Side-chain replacements in a minibinder against ribosomal protein uL11

The target is the eukaryotic large ribosomal subunit protein uL11.

Target sequence: MPPKFDPNEIKTVYLRVVGGEVGATSSLAPKVGPLGLSPKKVGDDIAKATADWKGLKITVKLVIQNRNAQIEVVPSAASLIIKALKEPPRDRKKVKHVKHNGNITFDDILTIARTMRARSMAKKLSGTVKEILGTSQSVGCTIDNCHPQDLIKQIDNGEIEIPEE

Starting binder sequence: SEEKREELREVLERMLELLEDFVENAEIAEEIYGRAYVLATQLGRDEDLETLTEKYTEFMDGYDYSEEEDAYDEEDLEELMRVIRSILRR

Modelled complex:
């Protein structure tokens, strides 16, 4: 006989939300109601937890135990790069094909790589840095006014030294 | 090297799988693209990389990330997948 409720059981739910917005959680009820969570409270908690991500579509992780949820932001590499560009908010309904033409610093890349380290397939920080540079090419920005592919080659050639951690 | 060629193949095959359900896999697909970019650069596959990046960027630029809807151009997705499959055959 399976237990009906185990207060020590941990369940994980991933949701896509728009950061900082309470209304973005209007679709929460079907996903969290059966788990014993209040959609309104979870939505308010998500809006608070994602305040630094205002206007960006991001993934949040709910770690659910004993009908309580802890909320963790799960950023993507692209969303971190776009956030680092510090571009002004825009009306995405009127501008569908936005090309980013900004520039970020190599220190920004290092910071993003450290954030993404646990999710990276690379064995070393330098590998994660190169993966972030690859994503930067798709976003369309430059790094210290260099193209990401050139920086990847310079790292491989030893011309740029990456800290171990 | 032959190890990197096999790794690129595995990464591209996974990218195809994730693209079949992109709305739910967007963040993982973006990370997988970054890895493919590195591997293709290291293998000197610059023409394949240029074509892949062009089609991936076109698909992502057409992806509407407004809070009210997630929308993408299905033709752009189909072309991206066709390019990936073409690269895999080489």
């Amino acid at each position: 006989m399976p237990p009906k409720f185990d207060p020590n059981e941990i369940k994980t739910v991933y949701l896509r939300v728009v950061g900082g917005e309470v209304g973005a959680t209007s679709s929460l009820a079907p996903k969290v109601g059966p788990l014993g969570l209040s959609p309104k409270k979870v939505g308010d908690d998500i809006a608070k937890a994602t305040a630094d991500w205002k206007g960006l579509k991001i993934t949040v992780k709910l770690v659910i135990q004993n009908r309580n949820a802890q909320i963790e932001v799960v950023p993507s590499a692209a969303s971190l790069i776009i956030k680092a560009l510090k571009e002004p908010p825009r009306d995405r309904k009127k501008v569908k094909h936005v090309k980013h033409n900004g520039n970020i610093t190599f220190d920004d890349i290092l910071t993003i790589a450290r954030t993404m380290r646990a999710r990276s397939m690379a064995k070393k920080l330098s590998g994660t840095v190169k993966e972030i540079l690859g994503t930067s090419q798709s976003v369309g920005c430059t790094i210290d006014n260099c193209h990401p592919q050139d920086l990847i080659k310079q790292i491989d050639n030893g011309e740029i030294e990456i800290p171990e951690e | 090297s032959e190890e990197k060629r096999e790794e690129l193949r595995e990464v591209l095959e996974r990218m195809l799988e994730l693209l079949e359900d992109f709305v739910e896999n967007a963040e993982i697909a973006e990370e997988i693209y970054g890895r493919a970019y590195v591997l293709a650069t290291q293998l000197g596959r610059d023409e394949d990389l240029e074509t892949l990046t062009e089609k991936y960027t076109e698909f992502m630029d057409g992806y509407d990330y407004s809070e009210e809807e997630d929308a993408y151009d299905e033709e752009d997705l189909e072309e991206l997948m066709r390019v990936i499959r073409s690269i895999l055959r080489r």

Every structure and binding effect described here is computed, and none is measured.

The first variant makes the replacements Y37F and Y65D in the starting binder, which serves as the baseline. Predicted affinity falls. In the baseline, Tyr37 of binder helix 2 rests against target Gly134, Gln137, Gln149 and Ile152, while Tyr65 of helix 3 only grazes target Lys57 and Arg92. Phenylalanine keeps the ring but lacks the hydroxyl, which may matter beside two glutamines. The variant has no reliable modelled position on the target, so this is only an inference.

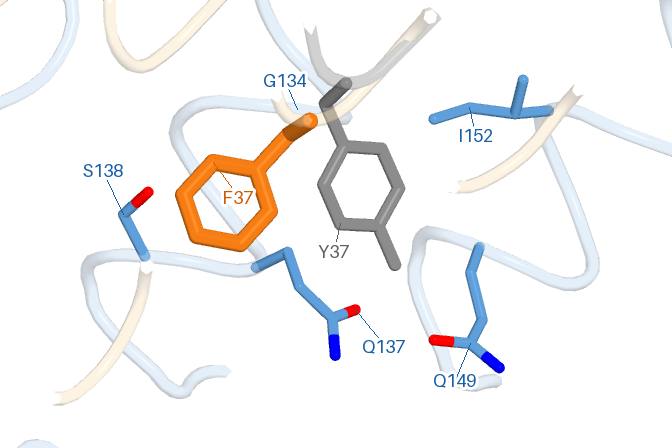
Y37F beside target Gly134, Gln137, Gln149 and Ile152, with the old side chain gray, the new one orange and target residues blue. The close-ups each come from a single predicted structure, whose polar contacts are dashed; the text follows the consensus of the predictions, so the two can differ.

With Y37K, E67D and E69N, the binder is predicted to bind much more weakly. Its loop residues Glu67 and Glu69 have only marginal contact with target Val18 and Lys57, respectively. Trading the well-seated Tyr37 ring for a flexible, charged lysine seems the likelier cause, although the new contacts are uncertain.

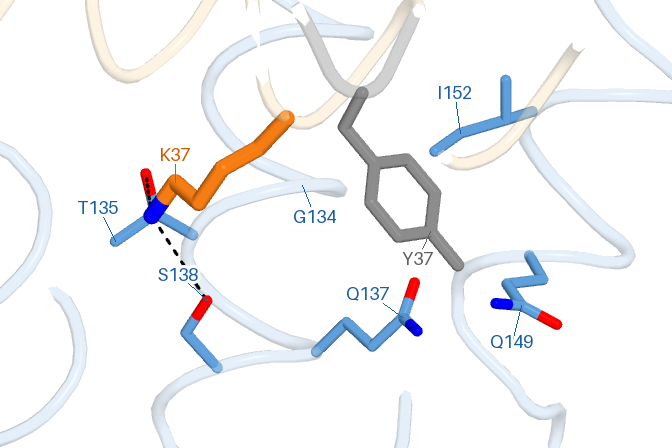
Y37K with target Gly134, Gln137, Gln149 and Ile152.

R35K, D46E and E69M together leave predicted affinity about the same. In binder helix 2, Lys35 gives up the arginine's packing against target Met121 and its salt bridge to Glu131. In helix 3, the longer Glu46 keeps a hydrogen bond to target Gln149 and adds a salt bridge to Lys153, while Met69 in the loop finds hydrophobic partners in target Val17 and Leu28. Binder Glu30 gains contacts with target Ala78 and Thr135, but binder Glu31 loses its interactions with Met116 and Arg119 and sits near the like-charged Glu131. Gains and losses appear to cancel, and the baseline stays.

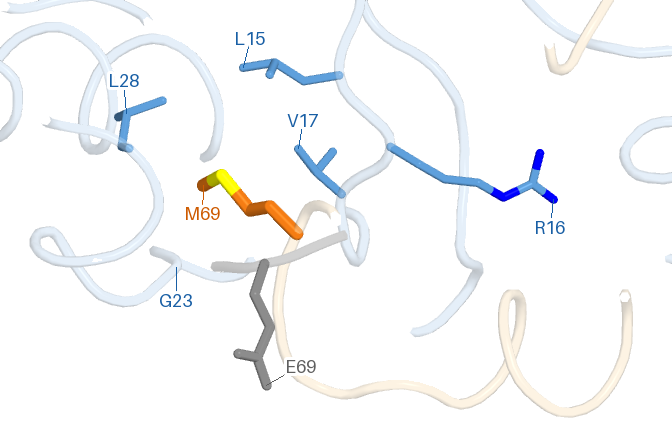
E69M near target Val17 and Leu28, with the old binder laid onto the new pose.

The pair D46I and E69W is strongly disfavored by the calculation. Isoleucine cannot make the side-chain hydrogen bond from binder Asp46 to target Gln149, and tryptophan puts a bulky ring where the loop had an acid near target Lys57. Either could be costly, and no dependable complex emerges to separate them.

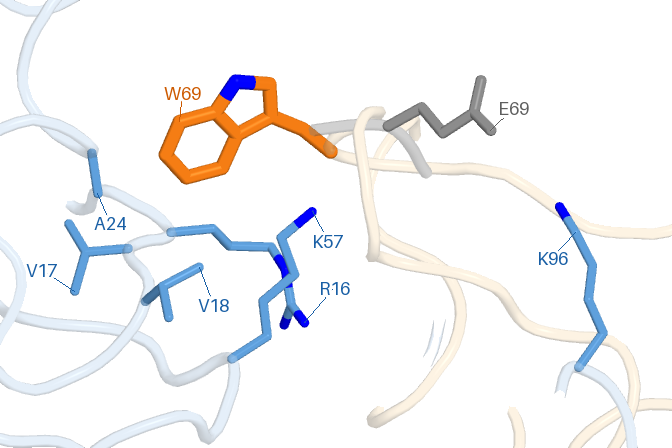
E69W near target Arg16, Val17, Val18 and Lys57, with the variant laid onto the baseline pose.

Next come E30L and E69K, and predicted affinity falls sharply. Glu30 in binder helix 2 hydrogen-bonds to target Ser76, which a leucine side chain cannot do. Lys69 reverses a charge near target Lys57 and may repel it. Both readings rest on the baseline, since the variant's placement is unresolved.

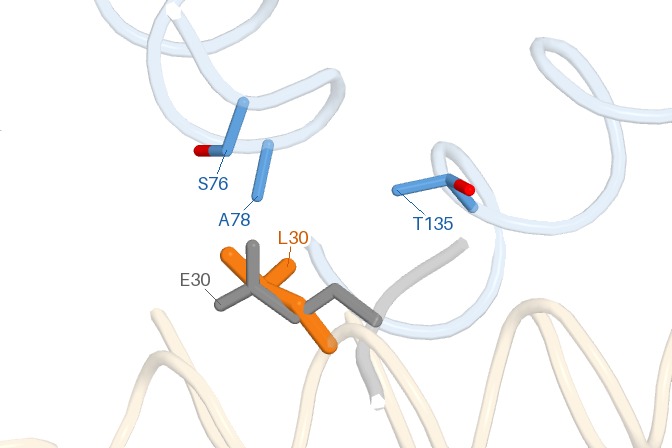
E30L near target Ser76, Ala78 and Thr135, with the variant laid onto the baseline pose.

A variant carrying E27K and Y65F is predicted to bind far more weakly. Glu27 in binder helix 2 forms a salt bridge with target Arg16, hydrogen-bonds to Thr59 and lies against Ser76. The new geometry is unclear, but a positive charge facing that arginine looks more disruptive than removing a hydroxyl from the binder's loosely engaged Tyr65.

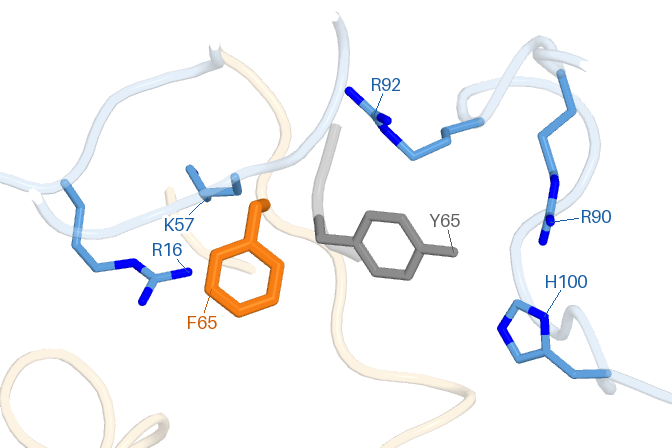
Y65F near target Arg16, Lys57, Arg90 and Arg92, with the variant laid onto the baseline pose.

Combining Y37M with E68Q produces a large fall in predicted affinity. Binder Glu68, in the loop, has no consistent target partner, so suspicion falls on position 37. Methionine is hydrophobic but offers neither a flat ring nor a hydroxyl to the target surface around Gly134 and Gln137. Its own contacts cannot be assigned.

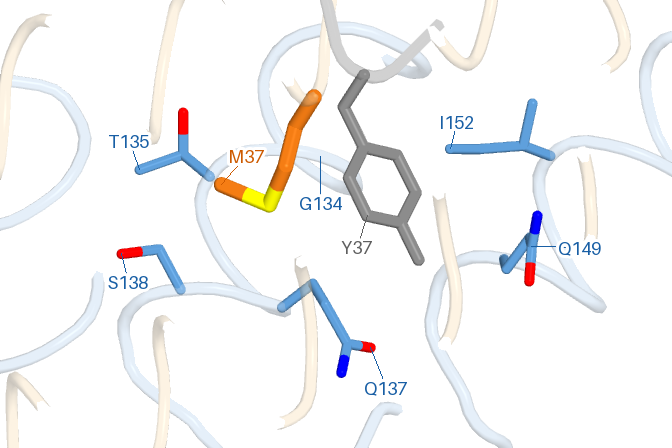
Y37M near target Gly134, Gln137, Gln149 and Ile152, with the variant laid onto the baseline pose.

Y33L, T41E and D70W are, as a set, heavily disfavored by the calculation. In baseline helix 2, Tyr33 leans on target Ser138, and Thr41 hydrogen-bonds to target Gln149 while fitting against Lys153. Asp70 in the binder loop pairs with target Lys57. The variant removes a ring, lengthens a compact side chain and drops a salt-bridging acid all at once, and it settles into no clear binding mode.

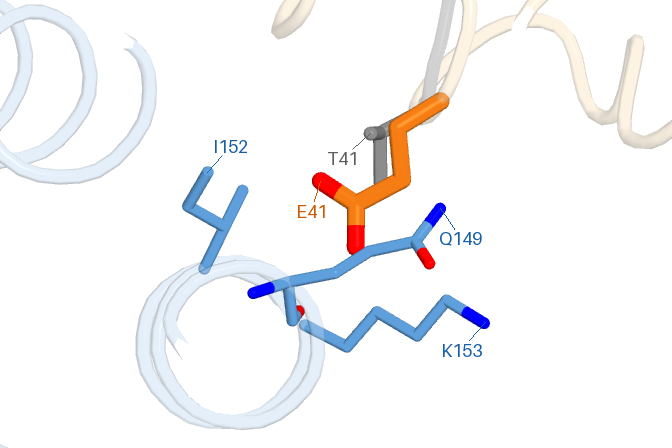
T41E near target Gln149, Ile152 and Lys153, with the variant laid onto the baseline pose.

With Q42K, D46A and Y63H, predicted affinity falls. Binder Gln42, in helix 2, and Asp46 hydrogen-bond to target Asp156 and Gln149, respectively, whereas Tyr63 in helix 3 just brushes target Arg16. Lysine could in principle pair with Asp156, but the modelled complex is too uncertain to show it. Losing the two polar contacts is one plausible cause.

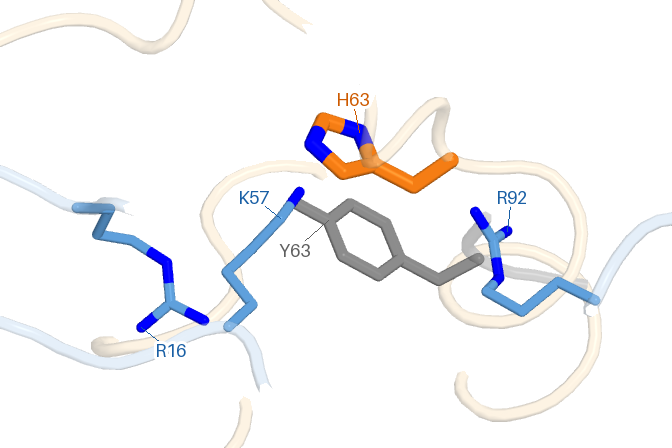
Y63H with target Arg16, Lys57 and Arg92.

A variant carrying Y63I and E69V is predicted to bind much more tightly. Where the tyrosine only skimmed target Arg16, binder Ile63 makes a backbone hydrogen bond to target Lys57. Val69 has no steady partner in place of the glutamate's faint contact with Lys57. Further hydrogen bonds join the backbones of binder Val23 and Asp61 to target Arg16 and Lys57, respectively, and binder Thr57 to the backbone of target Ser138. The benefit may therefore lie in how the chain settles, and neither replacement can be credited alone. This variant becomes the baseline.

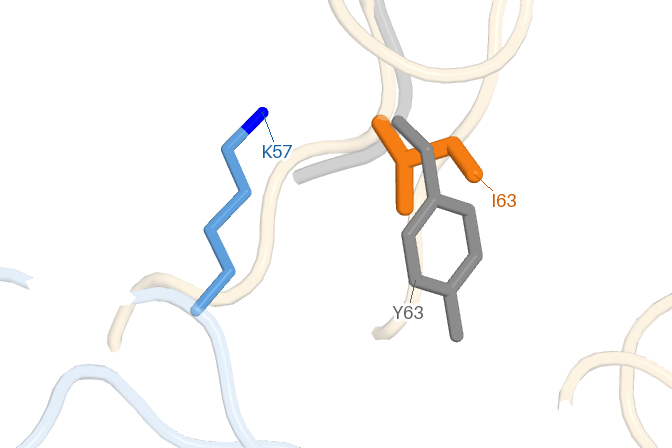
Y63I beside target Lys57, with the old binder laid onto the new pose.

On this baseline, E24L and E27D lower predicted affinity greatly. Leu24 in binder helix 2 loses the glutamate's light contact with target Arg16. Binder Asp27 still hydrogen-bonds to target Thr59 but no longer forms the Arg16 salt bridge, perhaps because it is one carbon shorter. The recently gained hydrogen bonds from binder Val23 and Thr57 also disappear, as does packing between binder Tyr65 and target Ile58.

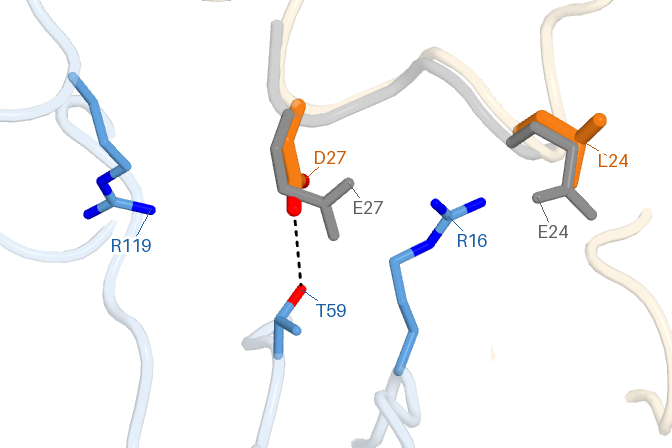
E27D and E24L with target Arg16, Thr59 and Arg119.

The combination G34T, M60Y and I63Y is strongly disfavored by the calculation. Gly34 in binder helix 2 lies close to target Glu131, Gly134 and Thr135, where a branched side chain may not fit. Met60 in helix 3 only just reaches target Lys57, and restoring Tyr63 may disturb the backbone bond to that lysine. Without a trustworthy complex, these possibilities remain open.

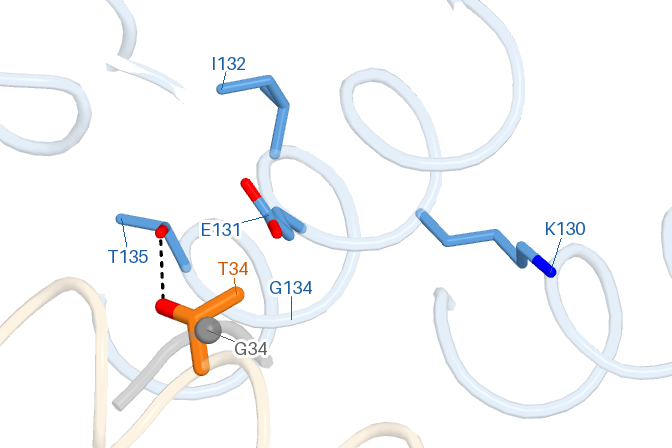
G34T with target Lys130, Glu131, Gly134 and Thr135.

Y37F returns, now with E67D, and the binder is predicted to bind far more weakly. In this baseline, binder Tyr37 adds a hydrogen bond with target Gln137 to its packing, while binder Glu67 hardly meets target Ser27. The variant cannot be placed reliably, but a second loss involving phenylalanine suggests that the tyrosine hydroxyl matters.

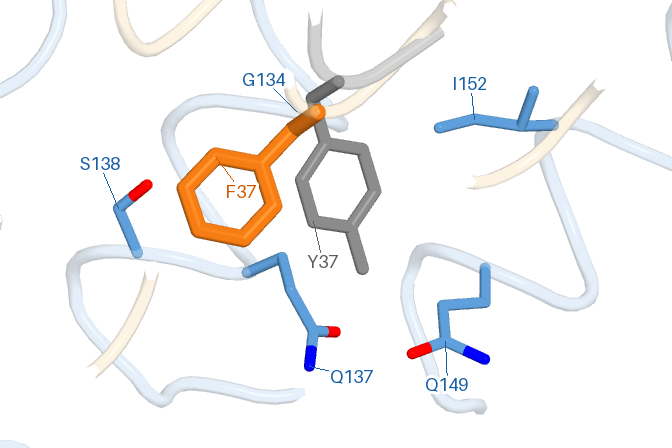
Y37F with target Gly134, Gln137, Ser138, Gln149 and Ile152.

After E27L, E30L and I63V, predicted affinity falls steeply. The leucines cannot reproduce the polar links from binder Glu27 to target Arg16 and Thr59, or from binder Glu30 to target Ser76. Valine is a milder change at a position that bonds through its backbone, so the lost acids are the likelier explanation, though the new arrangement is undetermined.

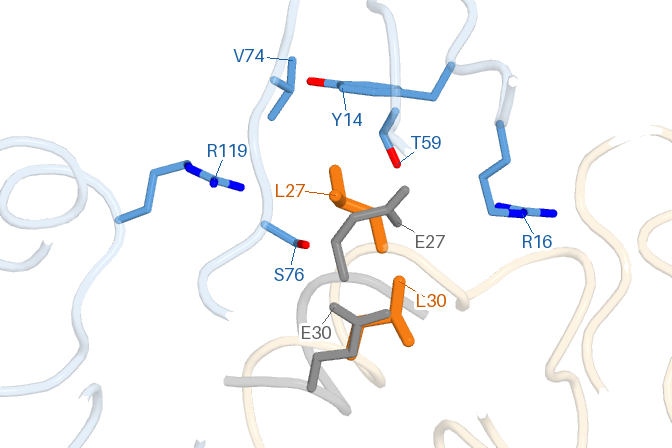
E27L and E30L with target Arg16, Thr59, Ser76 and Arg119.

With D61N, Y65D and D70N, predicted affinity rises sharply. The binder shifts on the target. Its Tyr65 had come to lie against target Arg16, Val17, Lys57 and Ile58, whereas Asp65 forms a salt bridge with target Arg90, nestles against Lys96 and His97, and hydrogen-bonds to both the side chain and backbone of His97. A small acid seems well suited to this basic loop. Binder Asn70 exchanges the aspartate's packing and salt bridge with target Arg16 for hydrogen bonds to that residue's backbone. Asn61 in helix 3 loses the backbone bond to target Lys57 and most of its contact with His97.

Elsewhere, binder Glu30 and Ile63 engage target Arg16 and binder Tyr33 reaches Thr135, while binder Val23 loses its bond to Arg16 and Glu31 its packing against target Arg119. Y65D was also in the disfavored first variant, so its effect may depend on the surrounding sequence or may have been masked by Y37F. All three replacements enter the baseline.

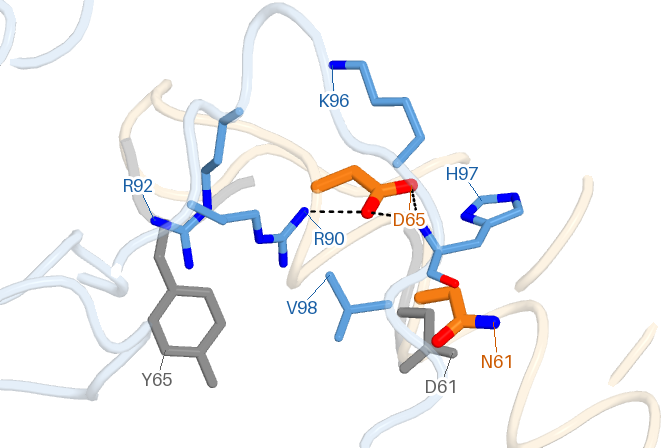
Y65D and D61N near target Arg90, Arg92, Lys96 and His97, with the old binder laid onto the new pose.

A variant with E27Q, R35E and N70Q is predicted to bind much more weakly. Binder Glu27 now only skims target Thr59, Val74 and Arg119. Binder Arg35 lies against target Met121 and Glu131, so a glutamate there would face a like charge, and the longer Gln70 may upset the bonds to the backbone of target Arg16. No well-defined complex is available to confirm either idea.

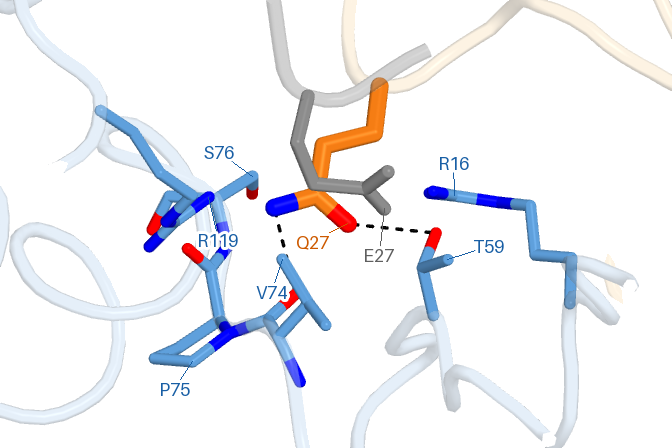
E27Q with target Arg16, Thr59, Val74 and Arg119.

The best design overall carries D61N, Y63I, Y65D, E69V and D70N. It is predicted to bind much more tightly than the start, with a confidently modelled interface.

Final binder sequence: SEEKREELREVLERMLELLEDFVENAEIAEEIYGRAYVLATQLGRDEDLETLTEKYTEFMNGIDDSEEVNAYDEEDLEELMRVIRSILRR

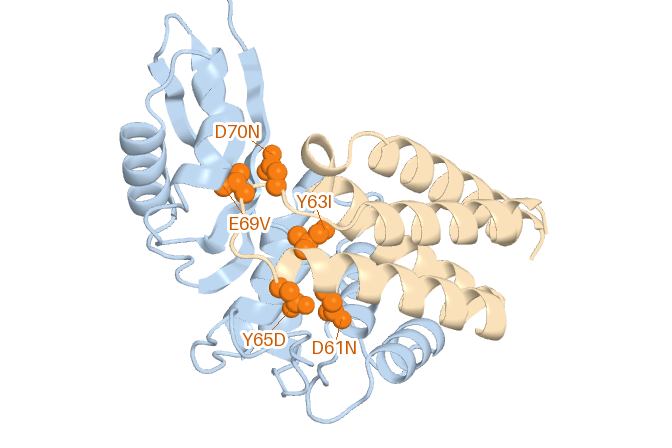
The final complex, with the target pale blue, the binder pale orange and side chains that differ from the start shown as orange spheres.

The predictions favor keeping the binder's helix 2 face intact, although no replacement is tested alone. Tyrosine is preferred at position 37, covering target Gly134, Gln149 and Ile152 and hydrogen-bonding to Gln137. Around it, binder Tyr33 meets target Thr135 and Ser138, binder Ile32 and Arg35 meet Met121, and the neutral polar Thr41 and Gln42 bond to target Gln149 and Asp156. Glutamates at binder positions 30 and 31 pair with target Arg16 and Arg119.

In helix 3 and the following loop, the calculation favors isoleucine at 63 against target Arg16, and aspartates at 64 and 65 facing the target's basic stretch from Arg90 to His97. Binder Val69 ends up against target Leu15, Ser27 and Leu28, and Asn70 holds the backbone of target Arg16. On the same predictions, the changes to avoid are replacing binder Tyr37, putting leucine in place of the helix 2 acids, shortening Glu27, reversing the charge at 27 or 35, and possibly adding bulk at Gly34.